# Mutations in a minibinder against a Fibrobacter G domain-containing protein

The target is a G domain-containing protein from Fibrobacter.

Target sequence: MKIILLAGNANVGKTSTMNIVYDRLIREGAILDKGTPPEQSEKRKKDFECVLLYKGQKVAVHSEGDFLNECFEAIERFRESADILVLACRKRMRAKLEERIKKFSMECEIVEKMLSDDEQKALEILQKI

Starting binder sequence: QSFAEIRQKISSYQKQLKVLQNKFEELKAGDKDKEKLASLAYQTQSLKNNAMDVIGSSFDELYYNKEQINQLKELKNGFIDLAADISQ

Modelled complex:
Amino acid sequence: MKIILLAGNANVGKTSTMNIVYDRLIREGAILDKGTPPEQSEKRKKDFECVLLYKGQKVAVHSEGDFLNECFEAIERFRESADILVLACRKRMRAKLEERIKKFSMECEIVEKMLSDDEQKALEILQKI
Amino acid sequence: QSFAEIRQKISSYQKQLKVLQNKFEELKAGDKDKEKLASLAYQTQSLKNNAMDVIGSSFDELYYNKEQINQLKELKNGFIDLAADISQ
Repeated sequence: MKIILLAGNANVGKTSTMNIVYDRLIREGAILDKGTPPEQSEKRKKDFECVLLYKGQKVAVHSEGDFLNECFEAIERFRESADILVLACRKRMRAKLEERIKKFSMECEIVEKMLSDDEQKALEILQKI
Repeated sequence: QSFAEIRQKISSYQKQLKVLQNKFEELKAGDKDKEKLASLAYQTQSLKNNAMDVIGSSFDELYYNKEQINQLKELKNGFIDLAADISQ
């Protein structure tokens, strides 16, 4: 499994960026396979987890990045069933997550989220899928 | 931090969310002052971020408590919902 890790400080728009990734994958023909899609409200963007069928691949998306153990659980949950995991995390968690990913011999690509770059970083994630 | 300290912090933020919800209801019943509503939305977002920073980092160690994590997620969603309601 390849992991695309969206790393950023609190409140820089990680959840919003992950919602944009979902919306764009759907627009490009992805089909919801499992899980709960994001709520379709710009003002109430909440975290979600789902698996999409996209270009013959299983793309898992886990938007909640505030809890390290849940990031580890998402990696374990998908490592044998998804081709790609798009995972958000806080910057402080990045080293521990990269260590775990390396231990499992998975490919990892980092996307660094900054304030007010939601669309740009969502497109960057899409290019890595 | 201990389970008891984390529980006290969660309870404190839950009480603060309730205070902000009550302030919003008061502003809705009044003249709907746009500056006061904007300030309340900012306070709501700031309190959310503070709660996730202060308490969320307590779970970075090997310590893990699903009940407290679910309480924090509910608290985060409560702040998101209030901020959205204020902005309507």

Every structure and every effect on binding described here comes from computation, not from an experiment.

1. With F59E, the complex is predicted to be more tightly bound. In the binder's second helix, Phe59 rests against target Phe67, whereas Glu59 only grazes target Leu68, Arg92 and Met93. Binder Ile55 now packs against target Asp66 and Phe67, and binder Met52 gains a backbone hydrogen bond to target Arg90. These gains may outweigh the loss of packing at target Asn11 and of salt bridges to Arg90 and Arg92. F59E is carried forward.

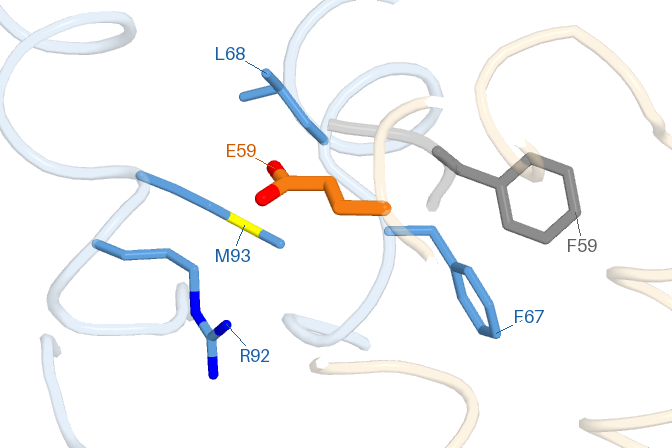
F59E, with the old side chain in gray, the new one in orange, and target Phe67, Leu68, Arg92 and Met93 in blue. The close-ups each come from a single predicted structure, whose polar contacts are dashed; the text follows the consensus of the predictions, so the two can differ.

2. When K76Y is introduced, the modelled complex is far weaker. Lys76, in the binder's third helix, forms salt bridges with target Asp47, Glu64 and Asp66. The mutant cannot be placed reliably on the target, but a bulky, neutral ring is probably a poor substitute for a positive charge in this acidic cluster. Lys76 stays.

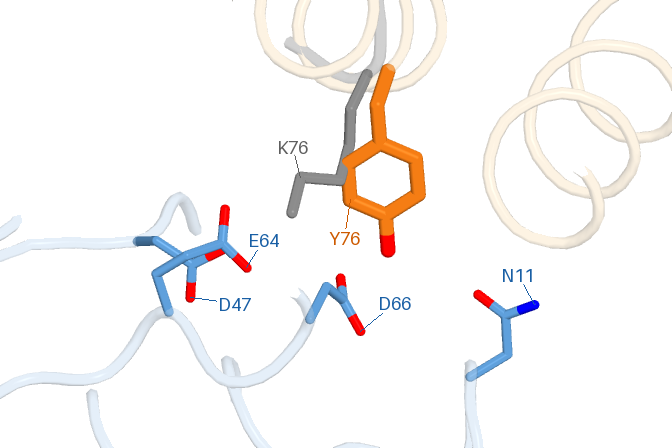
K76Y laid onto the earlier design's pose, with target Asn11, Asp47, Glu64 and Asp66.

3. The L72I mutant is predicted to bind about as strongly as the best design so far. Either side chain at this third-helix position packs against target Phe67, suggesting that the contact tolerates a change in branching. Elsewhere, backbone hydrogen bonds appear at target Asn11 and Arg90, while one to Asn69 disappears and binder Ile55 loses its packing. The mutation is not kept.

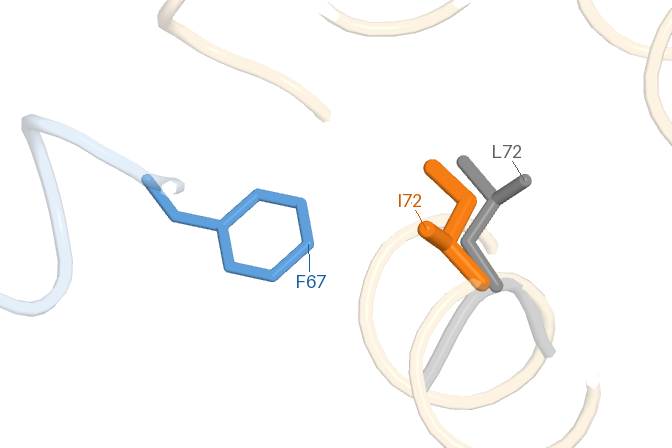
L72I beside target Phe67.

4. If N49D is applied to the binder, binding is expected to stay about level. Asn49, in the second helix, only brushes target Asn11, and aspartate does the same, so the added charge seems to find little to engage. Binder Glu59 gains a salt bridge to target Arg92 without a clear benefit. Asn49 is retained.

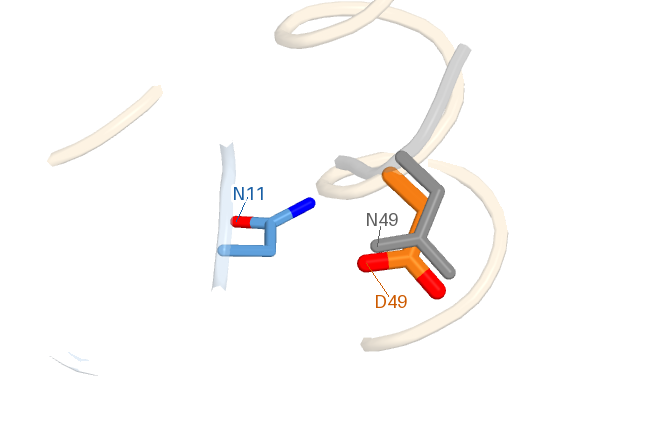
N49D beside target Asn11.

5. The change is Y63H, and the predicted hold on the target is much looser. Tyr63, at the end of the second helix, lies against target Leu68, Asn69 and Phe72 and makes a backbone hydrogen bond with Asn69. The smaller, more polar histidine keeps no stable contact. The binder shifts, gaining contacts with target Asn11 and a salt bridge to Arg90 but losing those made by its own Met52 and Ile55. Tyr63 appears to anchor the pose, and it stays.

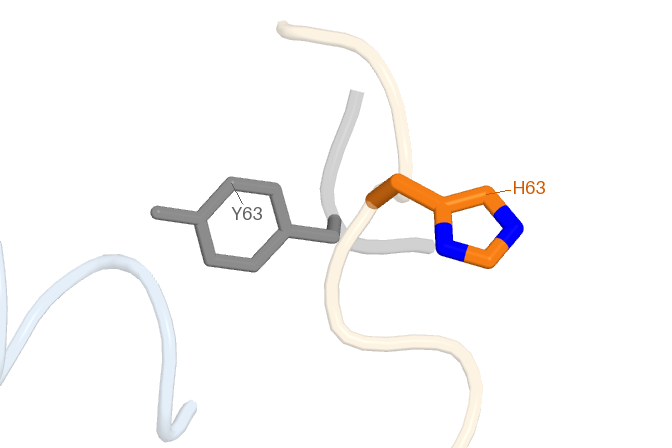
Y63H, with the old binder laid onto the new pose and no target residue near enough to draw.

6. With D85Y, the modelled complex seems more loosely bound. Asp85, late in the third helix, forms a salt bridge with target Arg44, and tyrosine offers only packing against that residue. Binder Tyr63 also loses contacts with target Leu68 and Asn69, although new packing appears elsewhere. Charge pairing probably suits this arginine better than a ring does, and Asp85 is kept.

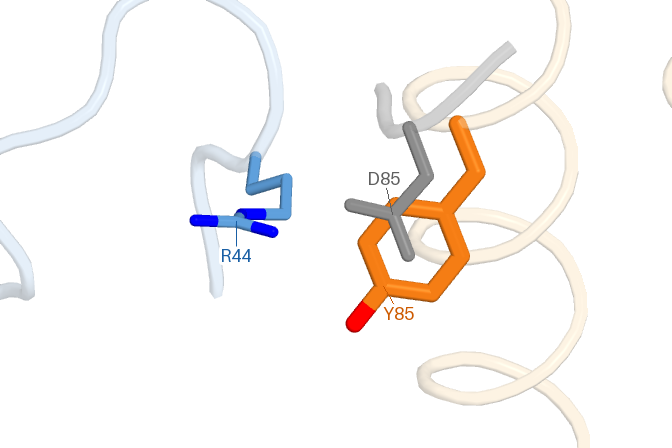
D85Y beside target Arg44.

7. When G56D is introduced, the complex is computed to be weaker. Aspartate preserves this second-helix position's backbone hydrogen bond to target Arg92 and adds a salt bridge to Arg90. However, binder Met52, Ile55 and Tyr63 lose contacts with target Arg90, Asp66 and Leu68, respectively. Making room for a side chain may cost more than the new contacts return, and Gly56 stays.

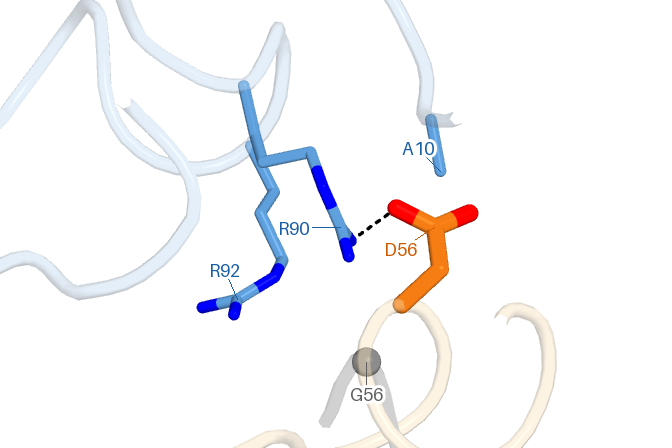
G56D with target Ala10, Arg90 and Arg92.

8. The K76Q mutant is predicted to bind more weakly than the best design so far. Glutamine makes only glancing contact with target Asp47 and Asp66, and the lysine's salt bridges are gone. New packing of binder Met52 on target Asp66 does not compensate. Since both neutral replacements fare worse, the positive charge is probably what matters, and Lys76 remains.

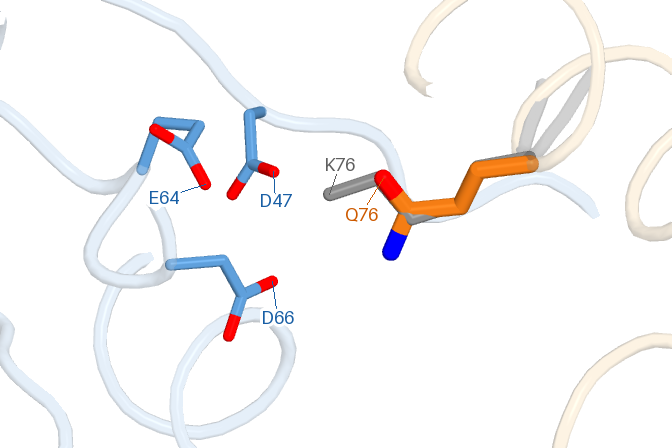
K76Q with target Asp47, Glu64 and Asp66.

9. If Y63T, I80D and S87W are applied together, predicted binding goes down. Thr63 loses the tyrosine's contacts with target Leu68, Asn69 and Phe72. In the third helix, Asp80 adds a salt bridge to target Arg44 but gives up the isoleucine's packing on Lys46, and Trp87 loses the serine's hydrogen bond and packing with target Lys43. Losing Tyr63 is a plausible cause given Y63H, though the effects cannot be separated. None is kept.

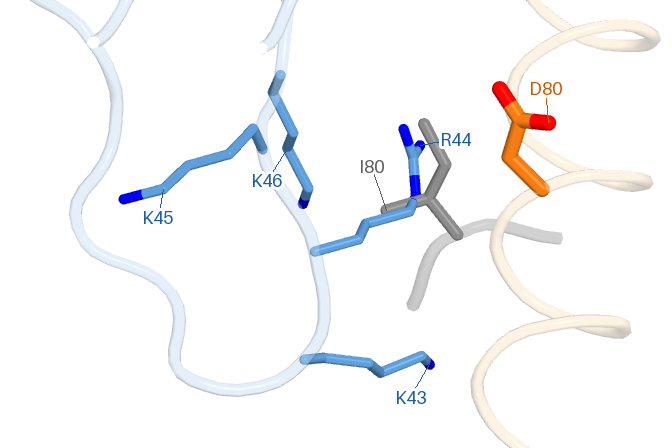
I80D with target Lys43, Arg44, Lys45 and Lys46.

10. The change is M52N, and the computed hold on the target is far looser. Met52, in the second helix, makes a backbone hydrogen bond with target Arg90. Asparagine could in principle preserve such a bond, and the mutant yields no dependable structure of the complex, so the contacts leave the drop unexplained. M52N is discarded.

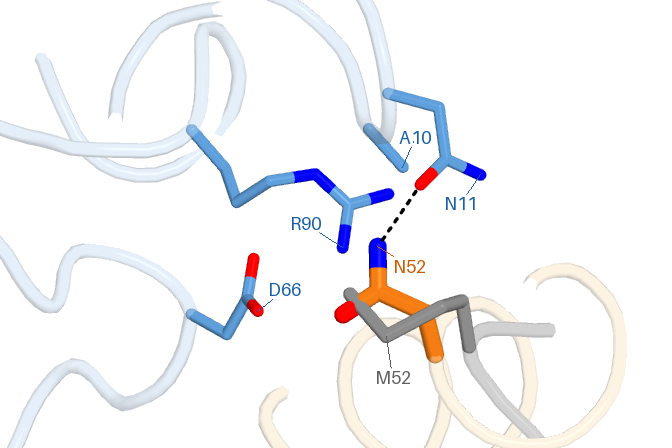
M52N with target Ala10, Asn11, Asp66 and Arg90.

11. With E59M, L62V and S87N, the complex is predicted to be more loosely bound. In the second helix, Glu59 lightly touches target Leu68, Arg92 and Met93, and binder Leu62 skims target Phe67; both replacements graze target Asn69 instead. Binder Asn87 makes a backbone hydrogen bond to target Lys43 but lacks the serine's packing. The starting salt bridges to target Arg90 and Arg92 return as binder Met52 and Ile55 lose their contacts, suggesting a reversal of the rearrangement seen with F59E. The set is dropped.

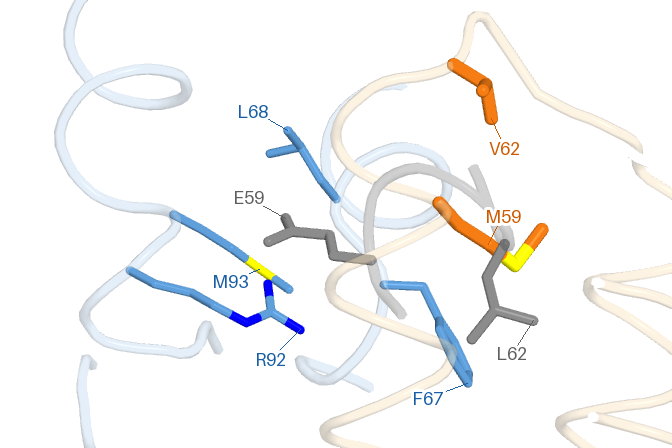
E59M and L62V with target Phe67, Leu68, Arg92 and Met93.

12. When M52D is introduced, the modelled complex is tighter. Asp52 keeps the backbone hydrogen bond to target Arg90 and adds a salt bridge to it, along with packing on target Ala10 and a hydrogen bond to Asn11. Binder Glu59 also pairs with target Arg92, while binder Ser87 loses its hydrogen bond to target Lys43. The contrast with the similarly sized asparagine suggests that negative charge helps here, despite the like charge of target Asp66 nearby. M52D is carried forward alongside F59E.

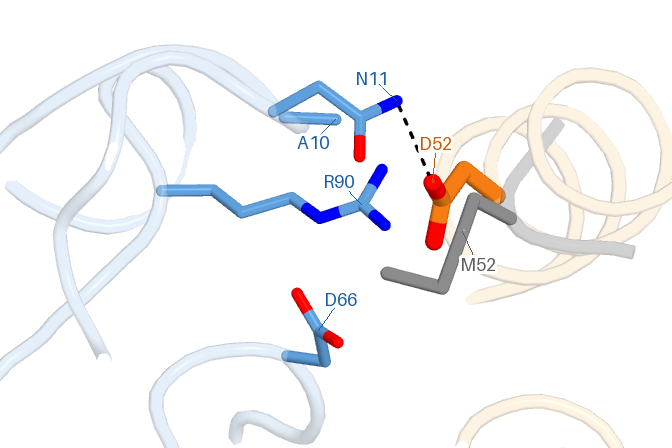
M52D with target Ala10, Asn11, Asp66 and Arg90.

13. The mutant combining D52F, K73Q and D81E is predicted to bind far more weakly than the best design so far. Phe52 packs against target Asp66 and keeps the backbone bond to Arg90, but loses that salt bridge and the contacts with Ala10 and Asn11. In the third helix, Gln73 gives up the lysine's salt bridge to target Glu70 and its packing on Phe67. Binder Glu81 still pairs with target Arg44 and Lys46 but lacks the backbone hydrogen bond to Arg44. Any of these losses could contribute, and none of the mutations is kept.

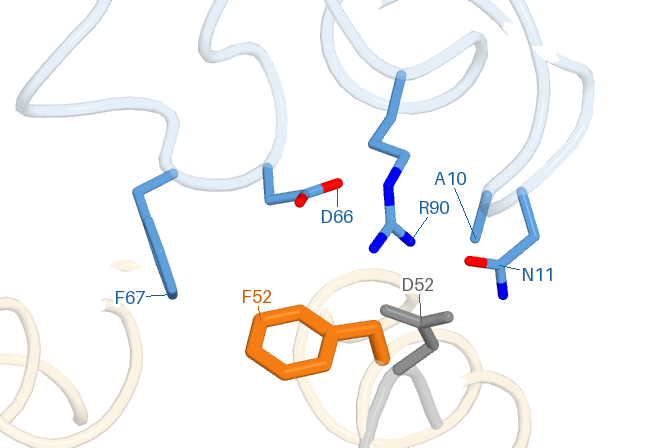
D52F with target Ala10, Asn11, Asp66, Phe67 and Arg90.

14. If Q88A is applied, binding is expected to fall. Gln88, the binder's last residue, hardly contacts target Lys43, and the same holds for alanine. A salt bridge between binder Glu59 and target Lys96 disappears elsewhere, but the local contacts do not account for the result. Gln88 stays.

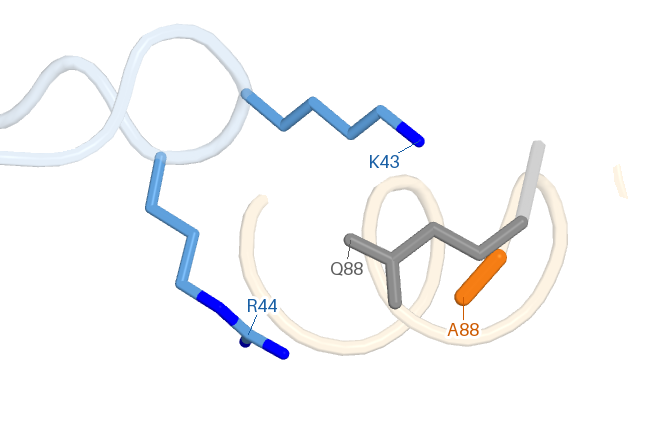
Q88A with target Lys43 and Arg44.

15. The change is L62A, and the predicted hold on the target is much looser. Leu62 only skims target Phe67, yet the alanine mutant has no well-defined placement on the target. The leucine may support the binder's own helix packing near Phe67, a role that a methyl group would fill poorly. Leu62 is retained.

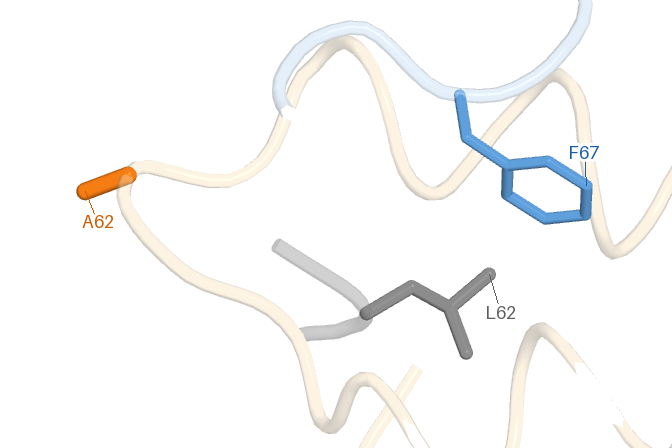
L62A laid onto the earlier design's pose, with target Phe67.

16. With G56P, the modelled complex seems far more loosely bound. Gly56 makes a backbone hydrogen bond with target Arg92, and the mutant's position is too uncertain to assign contacts. Proline lacks an amide hydrogen and probably distorts the second helix. Together with G56D, this suggests a need for an undisturbed backbone with little bulk, and Gly56 remains.

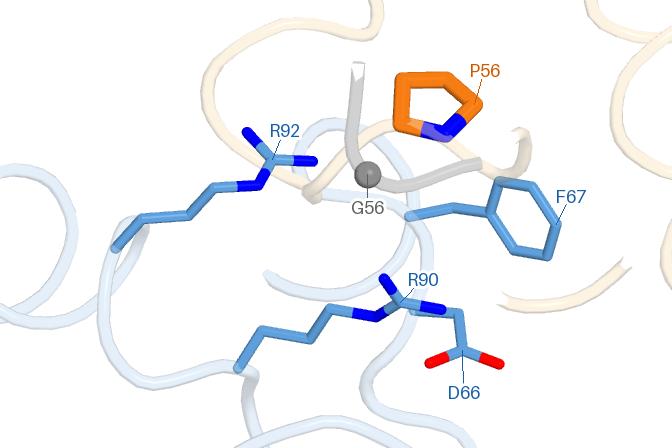
G56P laid onto the earlier design's pose, with target Asp66, Phe67, Arg90 and Arg92.

17. When D81E is introduced alone, the complex is computed to be far weaker. Asp81 forms salt bridges with target Arg44 and Lys46 and a backbone hydrogen bond with Arg44, whereas the mutant gives no trustworthy bound arrangement. Glutamate has the same charge with an extra methylene, so reach appears to matter. This may also explain some of the decline in mutant 13. Asp81 is kept.

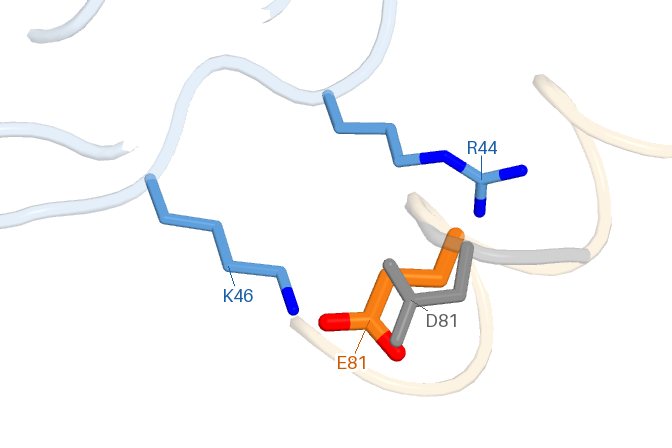
D81E laid onto the earlier design's pose, with target Arg44 and Lys46.

18. The Q88K mutant is predicted to bind much more weakly than the best design so far. Gln88 sits at the fringe of the interface by target Lys43, and with lysine there the binder cannot be positioned with confidence. Repulsion from the target's basic loop, Lys43 to Lys46, is plausible, although it would not explain the smaller loss with alanine. Gln88 again stays.

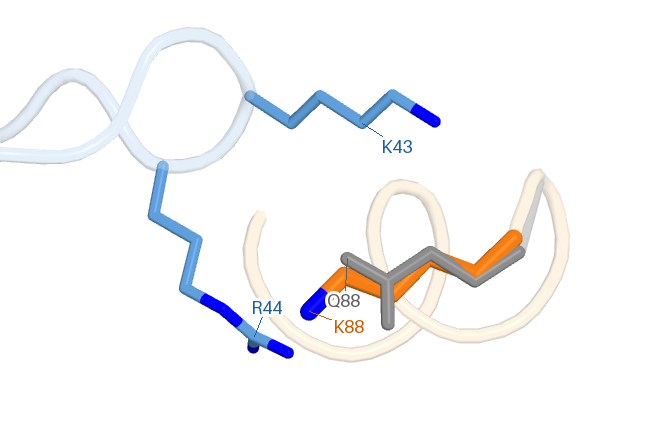
Q88K laid onto the earlier design's pose, with target Lys43 and Arg44.

19. If N49E, A51M and Q68N are applied together, predicted binding rises sharply. Glu49 hydrogen-bonds to target Asn11, as Asn49 does in the best design so far. Binder positions 51 and 68, in the second and third helices, have no lasting target contact before or after. Elsewhere, binder Leu62 packs against target Phe67, binder Lys73 packs against target Glu64, and binder Ser87 regains its hydrogen bond to target Lys43, while binder Asp52 loses its salt bridge to target Arg90. The helices may be seating better, but no single mutation can be credited. All three are kept.

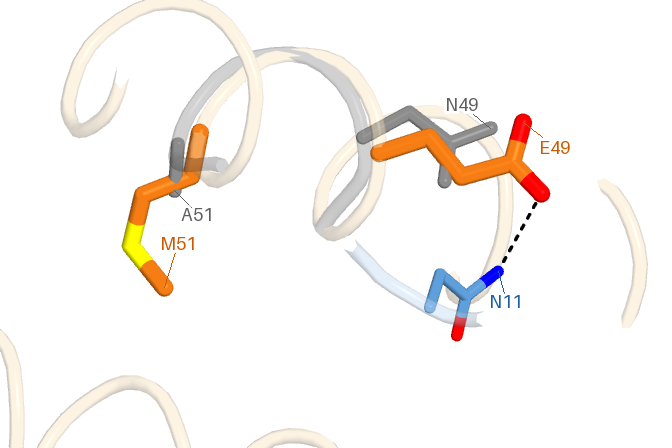
N49E and A51M with target Asn11.

The best design overall is mutant 19, which carries N49E, A51M, M52D, F59E and Q68N. It is predicted to bind far better than the starting design, and its interface is modelled with confidence.

Final binder sequence: QSFAEIRQKISSYQKQLKVLQNKFEELKAGDKDKEKLASLAYQTQSLKENMDDVIGSSEDELYYNKENINQLKELKNGFIDLAADISQ

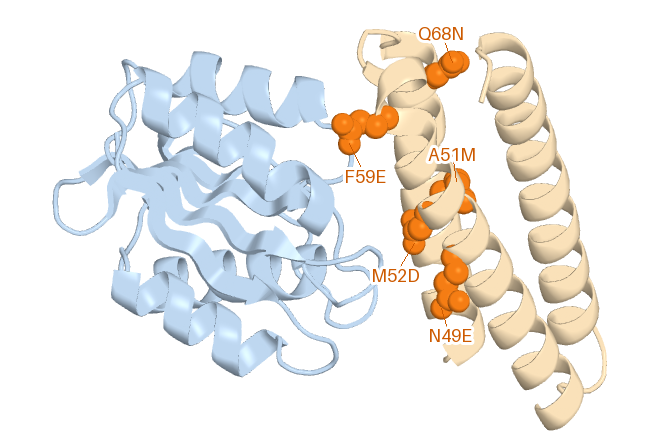
The whole final complex, with the target in pale blue, the binder in pale orange and the side chains that differ from the start as orange spheres.

The predictions favor a binder that covers target Phe67 with nonpolar side chains and matches the charges around it. Binder Ile55, Leu62, Ile69 and Leu72 supply that cover, with isoleucine tolerated at 72, and Tyr63 extends it over target Leu68, Asn69 and Phe72. Lysine is favored at binder position 76, facing target Asp47, Glu64 and Asp66, while binder Lys66 and Lys73 pair with target Glu73 and Glu70. The target's basic loop is met by short acidic side chains at 81 and 85, packing from Ile80 and a hydrogen bond from Ser87. Along the second helix, the models favor aspartate at 52 near target Arg90, glycine at 56 against target Arg92, and glutamate at 59 by target Arg92 and Lys96. Binder Glu49, Met51 and Asn68 are supported only as a set.

The predictions argue against neutral residues at binder position 76, smaller ones at 62 or 63, aspartate or proline at 56, asparagine at 52, a longer acid at 81 and tyrosine at 85. They also disfavor alanine and especially lysine at 88, even though that position makes little direct contact with the target.